# Fitting a minibinder to the ribonuclease P protein

The starting design is a 92-residue minibinder made of helices and loops, and the prediction cannot say with confidence how it sits on its target, the protein component of ribonuclease P from Alphaproteobacteria. All structures and binding changes described here are computed, not measured.

Target sequence: MTRPAVERLKRRAEFVALSRAKRSTAQPGLVLQAAKRRDLPGPTRPGLTDNAVRIGFTASKKVGGAVQRNRAKRRLRAIADEVLVPHAKSGVDFVLIARAGTLDRRFDDLRTDMEKAMKRLKVWTISDDRNTTPNAHQPSRQDGRGSSE

Starting binder sequence: SEKEERKKLYKILREILVLAAEKGEDKLFKAIMEYFFNRGIRFNFSDETMERMKKIVFSSPKFSKKVKKDFKAVLFLHENPDLDFEEDEDEQ

The two are predicted to dock like this:
């Protein structure tokens, strides 16, 4: 029911730490890096819960100039909001990297790239929407916390 | 100006970082990388210089695993120069 809290990675040290974690996959429209938060230096901000999703954005030199890199990052922020946040495994920090193909790729293909990247890194969870189909075999969410809003 | 003097210092430290790589000075190399990381200073090496340091650092037994790992972060920053970070916001 409730979307996880979302925080942007904003410090160079956070991006450095994720690059060292060596969990990444490249798709035609993006690169996804992921790491368990507990495997990195402690969180940079007090009060962040284990359930929060933390996401950083950057763009490769190969994307182009500053205008192109900003546009590519905006496209990835939109994809992250739509696809990554609802499905992100809790307690995981992410970096999305725009690459040369990010600007020219159709938005639907970027969505597919995001999903494939998350599944490859095993950080994809089934979306917790309130309209779960009848054939979903998740046993239950009957503890009452995930549905009462 | 003080800002211009600081930029001159960083330029010198970049030159010393390259020399430390060439001479296999593990502790000095590590210290300068950490100084730059902690202050958010860009490394600003050319592709040619970066490739030279990469060859030296990863082939040399004089550099520890920890230093080689830190240098991989320098390479990452070089290839991804437009990080979406909030240096000014974090310092306010």
């Amino acid at each position: 029911m409730t979307r996880p809290a979302v925080e942007r990675l904003k410090r160079r040290a956070e991006f450095v730490a994720l690059s060292r974690a060596k969990r990444s996959t490249a798709q035609p429209g993006l690169v996804l890096q992921a790491a368990k938060r507990r495997d990195l230096p402690g969180p940079t901000r007090p009060g962040l819960t284990d359930n929060a999703v933390r996401i950083g954005f950057t763009a490769s030199k190969k994307v182009g100039g500053a205008v192109q890199r900003n546009r590519a990052k905006r496209r990835l922020r939109a994809i992250a909001d739509e696809v990554l946040v609802p499905h992100a495994k809790s307690g995981v920090d992410f970096v999305l990297i725009a690459r040369a193909g990010t600007l020219d790729r159709r938005f639907d293909d970027l969505r597919t790239d995001m999903e494939k990247a998350m599944k490859r890194l095993k950080v994809w969870t089934i979306s917790d929407d309130r309209n779960t189909t009848p054939n979903a075999h998740q046993p239950s969410r009957q503890d009452g916390r995930g549905s009462s809003e | 100006s003080e800002k211009e003097e600081r930029k001159k210092l960083y330029k010198i430290l970049r030159e010393i970082l390259v020399l430390a790589a060439e001479k296999g000075e593990d502790k000095l190399f590590k210290a300068i990388m950490e100084y730059f990381f902690n202050r958010g200073i860009r490394f600003n090496f050319s592709d040619e210089t970066m490739e030279r340091m990469k060859k030296i650092v990863f082939s040399s037994p004089k550099f520890s695993k920890k230093v080689k790992k830190d240098f991989k972060a320098v390479l990452f920053l070089h290839e991804n120069p437009d990080l979406d970070f909030e240096e000014d916001e974090d310092e306010q």

Each step makes one or more swaps in the template, meaning the best design so far. Swaps are always in the binder, and target residues are marked as such.

## 1. Glu86Asp

If we make Glu86Asp, do we lose affinity? No, predicted affinity is about the same. The swap shortens a loop side chain while keeping its negative charge. Neither version has a reliable placement on the target, so there are no contacts to compare. The template stays.

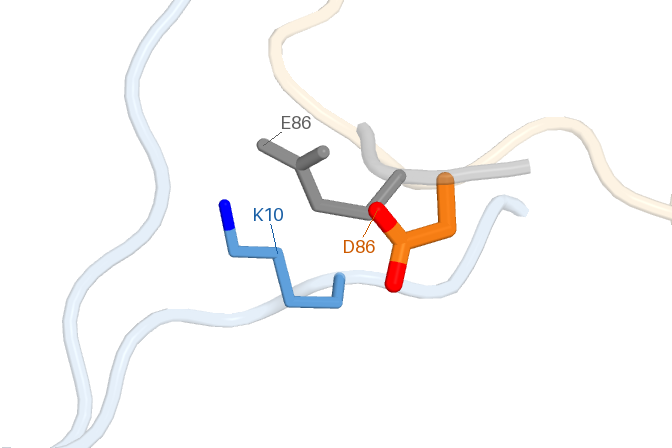
Glu86Asp near target Lys10, with the old side chain in gray, the new one in orange and the target residue in blue. Dashes in these pictures mark polar contacts in a single prediction; some don't hold up in repeat predictions, and the text doesn't count them.

## 2. His78Phe

Suppose His78Phe is introduced into the binder. What happens to its binding? It is predicted to weaken. This helix 4 position keeps a ring but loses its side-chain hydrogen-bonding ability. With neither design confidently docked, contacts cannot explain the loss. We keep His78.

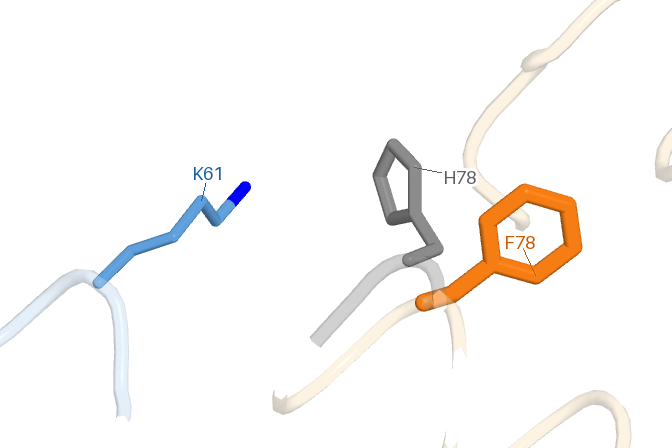
His78Phe, shown with target Lys61.

## 3. Asp47Ser + Lys69Tyr + Asp82Glu

Would Asp47Ser + Lys69Tyr + Asp82Glu count as an affinity-maturing change? No, it erodes predicted affinity. Helix 3 loses a negative charge, helix 4 loses a positive one, and a loop acid grows longer. The binder's position remains uncertain, and no single swap can be blamed. All are dropped.

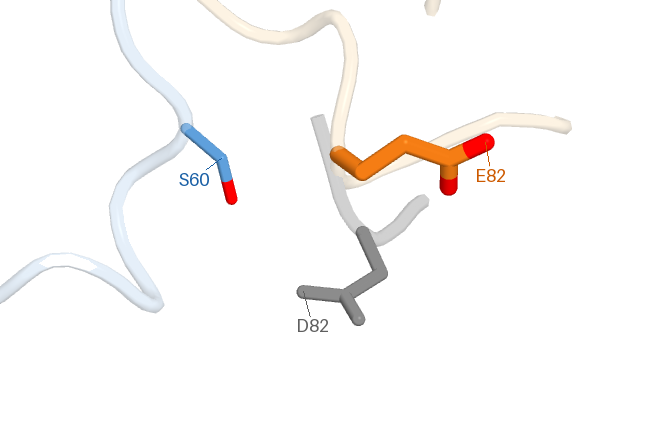
Asp82Glu and target Ser60, with the old binder laid onto the new pose.

## 4. Leu77Tyr

How would Leu77Tyr change the interaction with the target? The prediction shows little change. A larger, partly polar ring replaces an aliphatic side chain on helix 4, and there is still no well-defined binding mode. Leu77 stays.

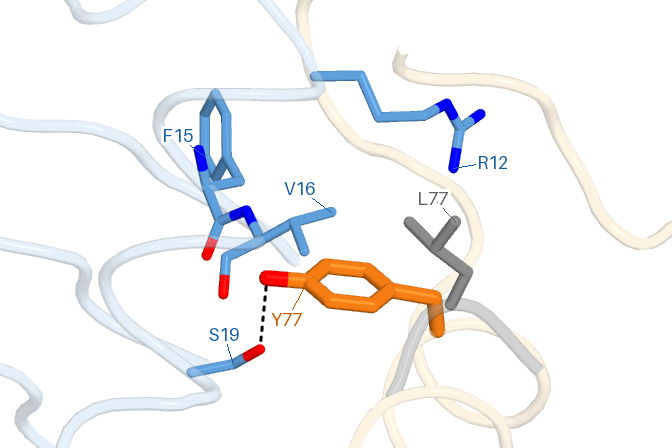
Leu77Tyr among target Arg12, Phe15, Val16 and Ser19.

## 5. Asn80Tyr

If we make Asn80Tyr, do we lose affinity? Yes, computed affinity falls. A compact amide in the loop after helix 4 becomes a bulky aromatic group, but without a trustworthy placement the cause stays open. The starting design remains the template.

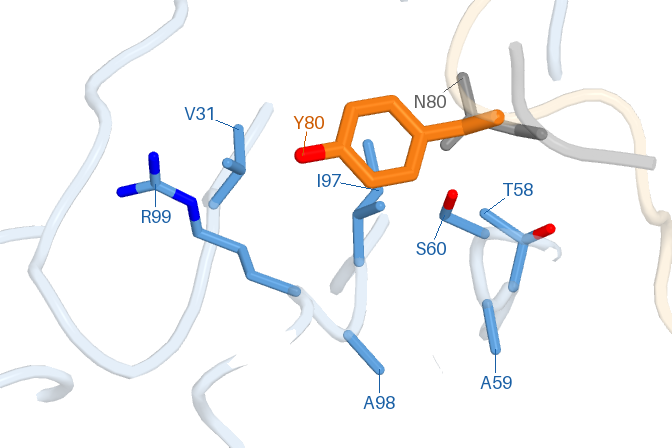
Asn80Tyr, with target residues including Thr58, Ser60 and Ile97.

## 6. Ala73Thr

Suppose we introduce Ala73Thr. What happens to binding? It is predicted to improve greatly. The binder now takes a definite position, with Thr73 on helix 4 resting against target Arg20 and hydrogen bonding to target Lys22.

Threonine offers a methyl group suited to the hydrocarbon stem of an arginine and a hydroxyl that can accept a hydrogen bond from lysine. Alanine cannot do both jobs, which may explain why the helix now settles. This design becomes the template.

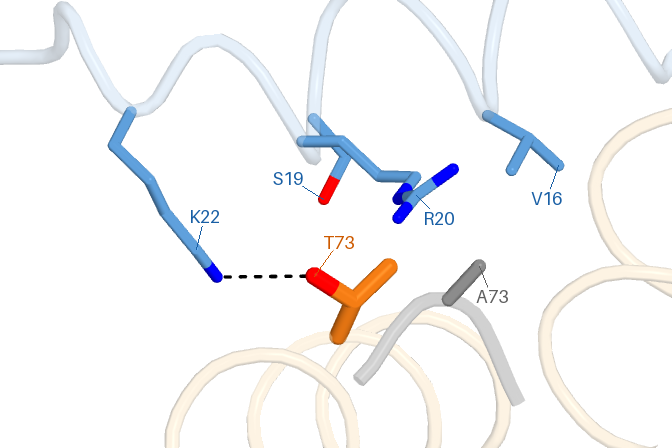
Ala73Thr beside target Val16, Ser19, Arg20 and Lys22.

## 7. Glu79Gly

Would Glu79Gly be considered affinity-maturing? No, modelled affinity declines. At the end of helix 4, both residues form the same backbone-to-backbone hydrogen bond with target Lys61, so the contacts do not explain the result. Glycine may loosen the helix, or the acid's attraction to a basic surface may be missed. Glu79 stays.

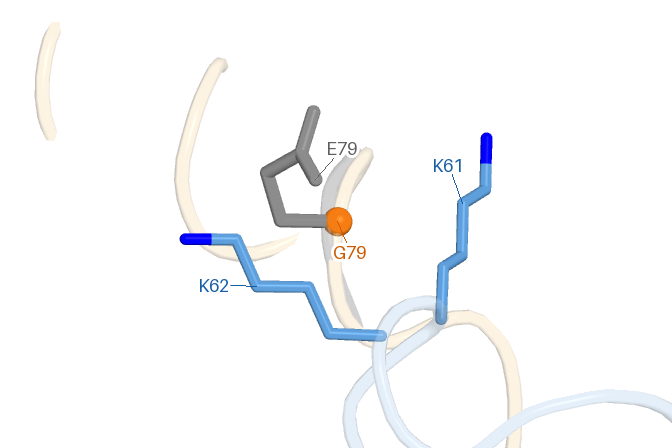
Glu79Gly next to target Lys61 and Lys62.

## 8. Pro81Gly

How would Pro81Gly change the interaction? It is expected to strengthen it. In the binder's loop, Pro81 leans on target Lys61, whereas Gly81 only grazes target Phe15 and Thr58. The gains appear nearby: binder Phe76 now meets target Phe15, and the backbone of binder Asn80 hydrogen bonds to target Thr58.

Removing proline's rigid ring plausibly lets the chain follow the target surface more closely. Gly81 joins Thr73 in the template.

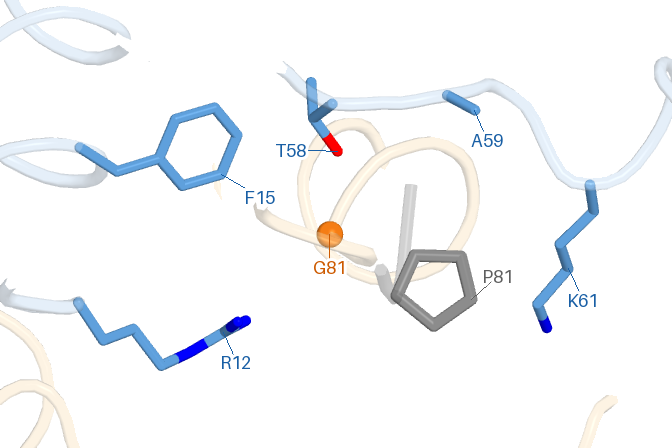
Pro81Gly, with target Arg12, Phe15, Thr58, Ala59 and Lys61.

## 9. Gly40Glu + Leu77Phe + His78Gln

If we make Gly40Glu + Leu77Phe + His78Gln, do we lose affinity? Yes, predicted affinity falls sharply. The binder no longer docks with confidence. In the template, loop residue Gly40 skims target Arg12 and Ala13, Leu77 nestles against target Phe15 and Val16, and His78 hydrogen bonds to target Lys61.

Larger side chains at 40 and 77 might crowd the target helix, and glutamine might not reproduce histidine's bond. These possibilities cannot be separated, and the template is unchanged.

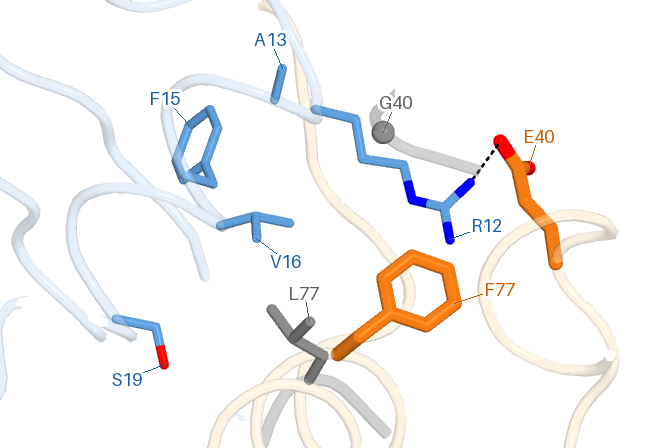
Leu77Phe and Gly40Glu, with target Arg12, Ala13, Phe15, Val16 and Ser19.

## 10. Thr73Leu + Asn80Phe + Leu83Val

Suppose Thr73Leu + Asn80Phe + Leu83Val goes into the binder. What happens to binding? It weakens in the prediction. Leu73 lies against target Ser19 and Arg20, as threonine does, but cannot hydrogen bond to target Lys22. Phe80 keeps contact with target Ile97 while losing target Ser60 and the backbone bond to target Thr58. In the loop, Val83 brushes target Thr58, where Leu83 has no steady partner. Binder Phe76 also leaves target Phe15.

Added hydrophobic surface apparently does not repay the lost contacts. None of these swaps is kept.

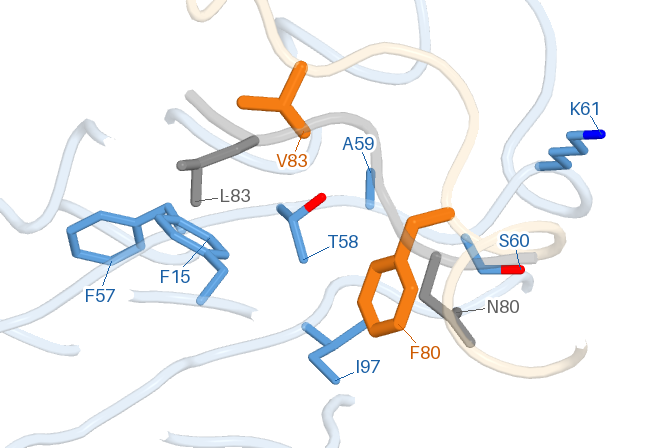
Asn80Phe and Leu83Val, with target residues including Phe15, Thr58, Ser60 and Ile97.

## 11. Thr73Ile + Phe76Lys + Glu86Ala

Would Thr73Ile + Phe76Lys + Glu86Ala mature affinity? No, it severely erodes computed affinity. Phe76 on helix 4 sits among target Phe15, Ser19, Gln33 and Ile97, while Lys76 finds no lasting contact. Ile73 preserves threonine's packing but loses the bond to target Lys22, and Ala86 hardly reaches target Lys10, against which Glu86 rests. Binder Lys69 goes from packing against target Lys22 to merely bringing a like charge close, and binder Asn80 loses its backbone bond to target Thr58.

A lysine facing a partly hydrophobic patch on a basic protein is a plausible contributor, though its effect is not isolated. The template stays.

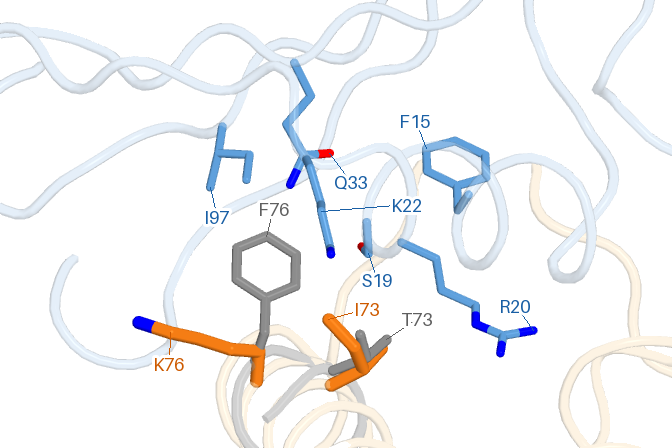
Thr73Ile and Phe76Lys, with target Phe15, Ser19, Arg20, Lys22, Gln33 and Ile97.

## 12. Asn80Ser + Leu83Val + Glu89Asp

How would Asn80Ser + Leu83Val + Glu89Asp change the interaction? It is predicted to weaken it greatly. Ser80 only grazes target Ser60 and Lys61, giving up asparagine's contact with target Ile97 and its backbone bond to target Thr58. Val83 now sits against that threonine, while loop position 89 stays free of the target. Binder Asp47 loses its salt bridge to target Lys61, and binder Phe76 parts from target Phe15 and Gln33.

Such scattered losses suggest that changes in the loop can shift the helices too. We discard the set.

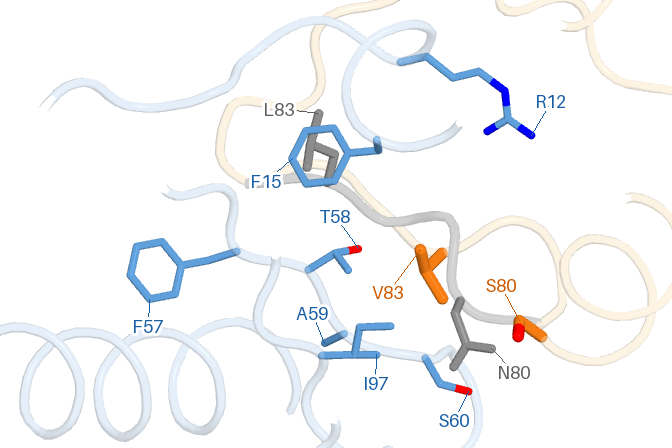
Asn80Ser and Leu83Val, with target residues including Phe15, Thr58, Ser60 and Ile97.

## 13. Phe45Tyr + Lys54Ser + Glu89Asp

If we make Phe45Tyr + Lys54Ser + Glu89Asp, do we lose affinity? No, we are predicted to gain it. Loop positions 45 and 89 and helix 3 position 54 have no stable target contact before or after. Elsewhere, binder Glu79 gains a hydrogen bond to target Ser60, binder Leu83 meets target Lys10, and binder Phe85 meets target Arg77.

The effect seems indirect. Removing a positive charge may suit this basic target, but no swap can take the credit alone. All three enter the template.

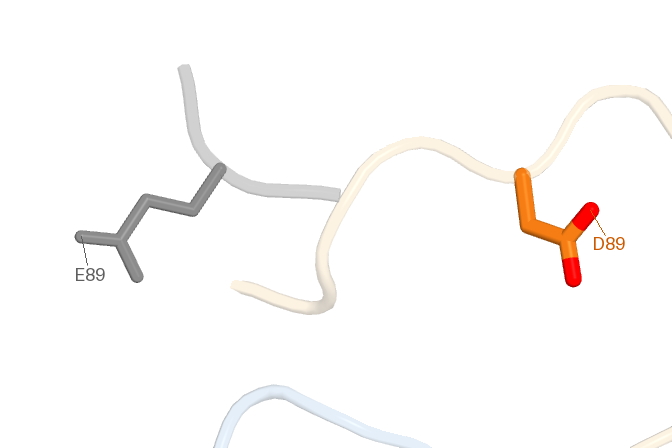
Glu89Asp, with the old binder laid onto the new pose and no target residue close enough to draw.

## 14. Glu25Asp + Asn38Pro + Glu87Asp

Suppose we introduce Glu25Asp + Asn38Pro + Glu87Asp. What happens to binding? It is expected to weaken. Loop position 25 has no steady partner either way. Pro38 keeps asparagine's faint contact with target Ala13 but not with target Arg20. Asp87 still lies against target Lys10, but without the backbone-to-backbone bond that Glu87 makes. Binder Gly40 gains a backbone bond to target Arg12, yet binder Phe76 and Leu77 both leave target Phe15, and binder Glu79 loses its bond to target Ser60.

Proline may distort helix 2, or the shorter acid may shift the terminal loop. The template stands.

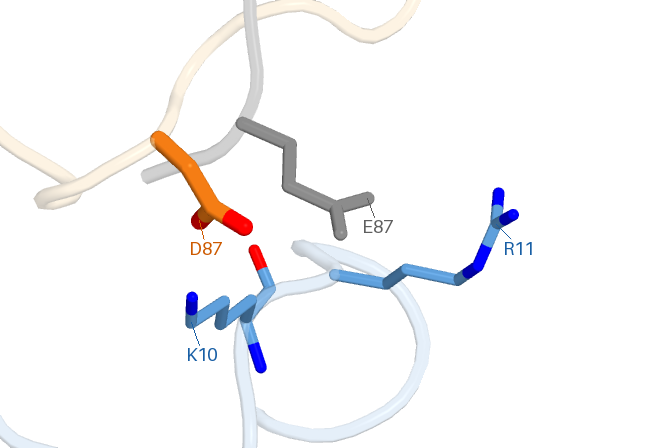
Glu87Asp near target Lys10 and Arg11, with the old binder laid onto the new pose.

## 15. Ser54Lys + Thr73Ala + Gly81Pro

Would Ser54Lys + Thr73Ala + Gly81Pro count as affinity-maturing? No, modelled affinity drops steeply. In the template, Ser54 has no steady target contact, Thr73 engages target Arg20 and Lys22, and the Gly81 backbone hydrogen bonds to target Arg12. Restoring the starting residues leaves the binder without a reliable placement. This agrees with steps 6 and 8, although each reversal's share is unknown. We keep the template.

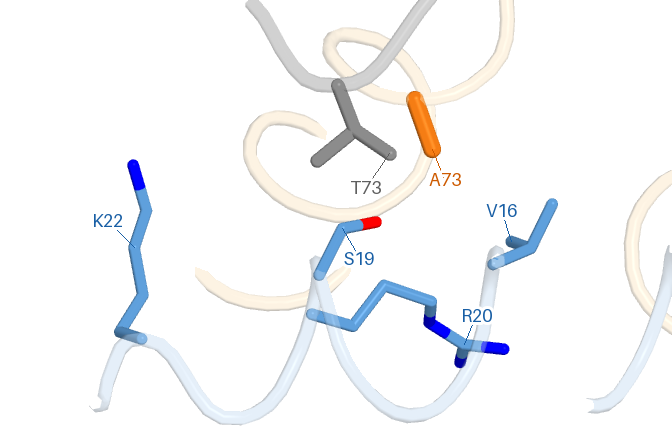
Thr73Ala beside target Val16, Ser19, Arg20 and Lys22.

## What this target wants

The best design comes from step 13 and is predicted to bind far better than the start, with a confident interface. It carries Phe45Tyr + Lys54Ser + Ala73Thr + Pro81Gly + Glu89Asp.

Final binder sequence: SEKEERKKLYKILREILVLAAEKGEDKLFKAIMEYFFNRGIRFNYSDETMERMSKIVFSSPKFSKKVKKDFKTVLFLHENGDLDFEEDDDEQ

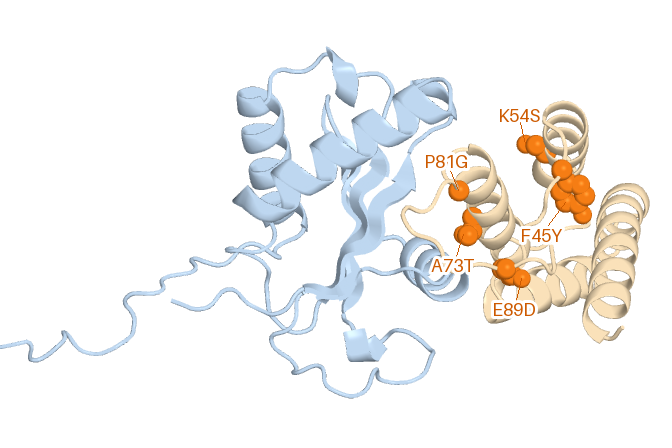
The whole final complex, with the target in pale blue, the binder in pale orange and side chains that differ from the start as orange spheres.

The predictions favor an interface carried by helix 4 and the loop after it. The clearest preferences, each supported by a single swap, are threonine at 73, which combines packing against target Arg20 with a hydrogen bond to target Lys22, and flexible glycine at 81. They also favor keeping hydrophobic Phe76 and Leu77 over the patch formed by target Phe15, Val16 and Ile97, and polar His78, Glu79 and Asn80 along target Thr58 to Lys62.

Around this core, the modelled binder meets positive charges with acids: Glu34 and Asp70 pair with target Arg20, Asp47 with target Lys61, Asp82 with target Arg69 and Lys73, Asp84 with target Lys73 and Arg77, and Glu86 with target Arg12. The individual worth of these bridges is not established.

The predictions argue against alanine at 73, phenylalanine at 78, glycine at 79, tyrosine at 80 and proline at 81. On the weaker evidence of combined swaps, they also discourage purely hydrophobic residues at 73, lysine at 76, other replacements for Asn80, and proline at 38 in helix 2.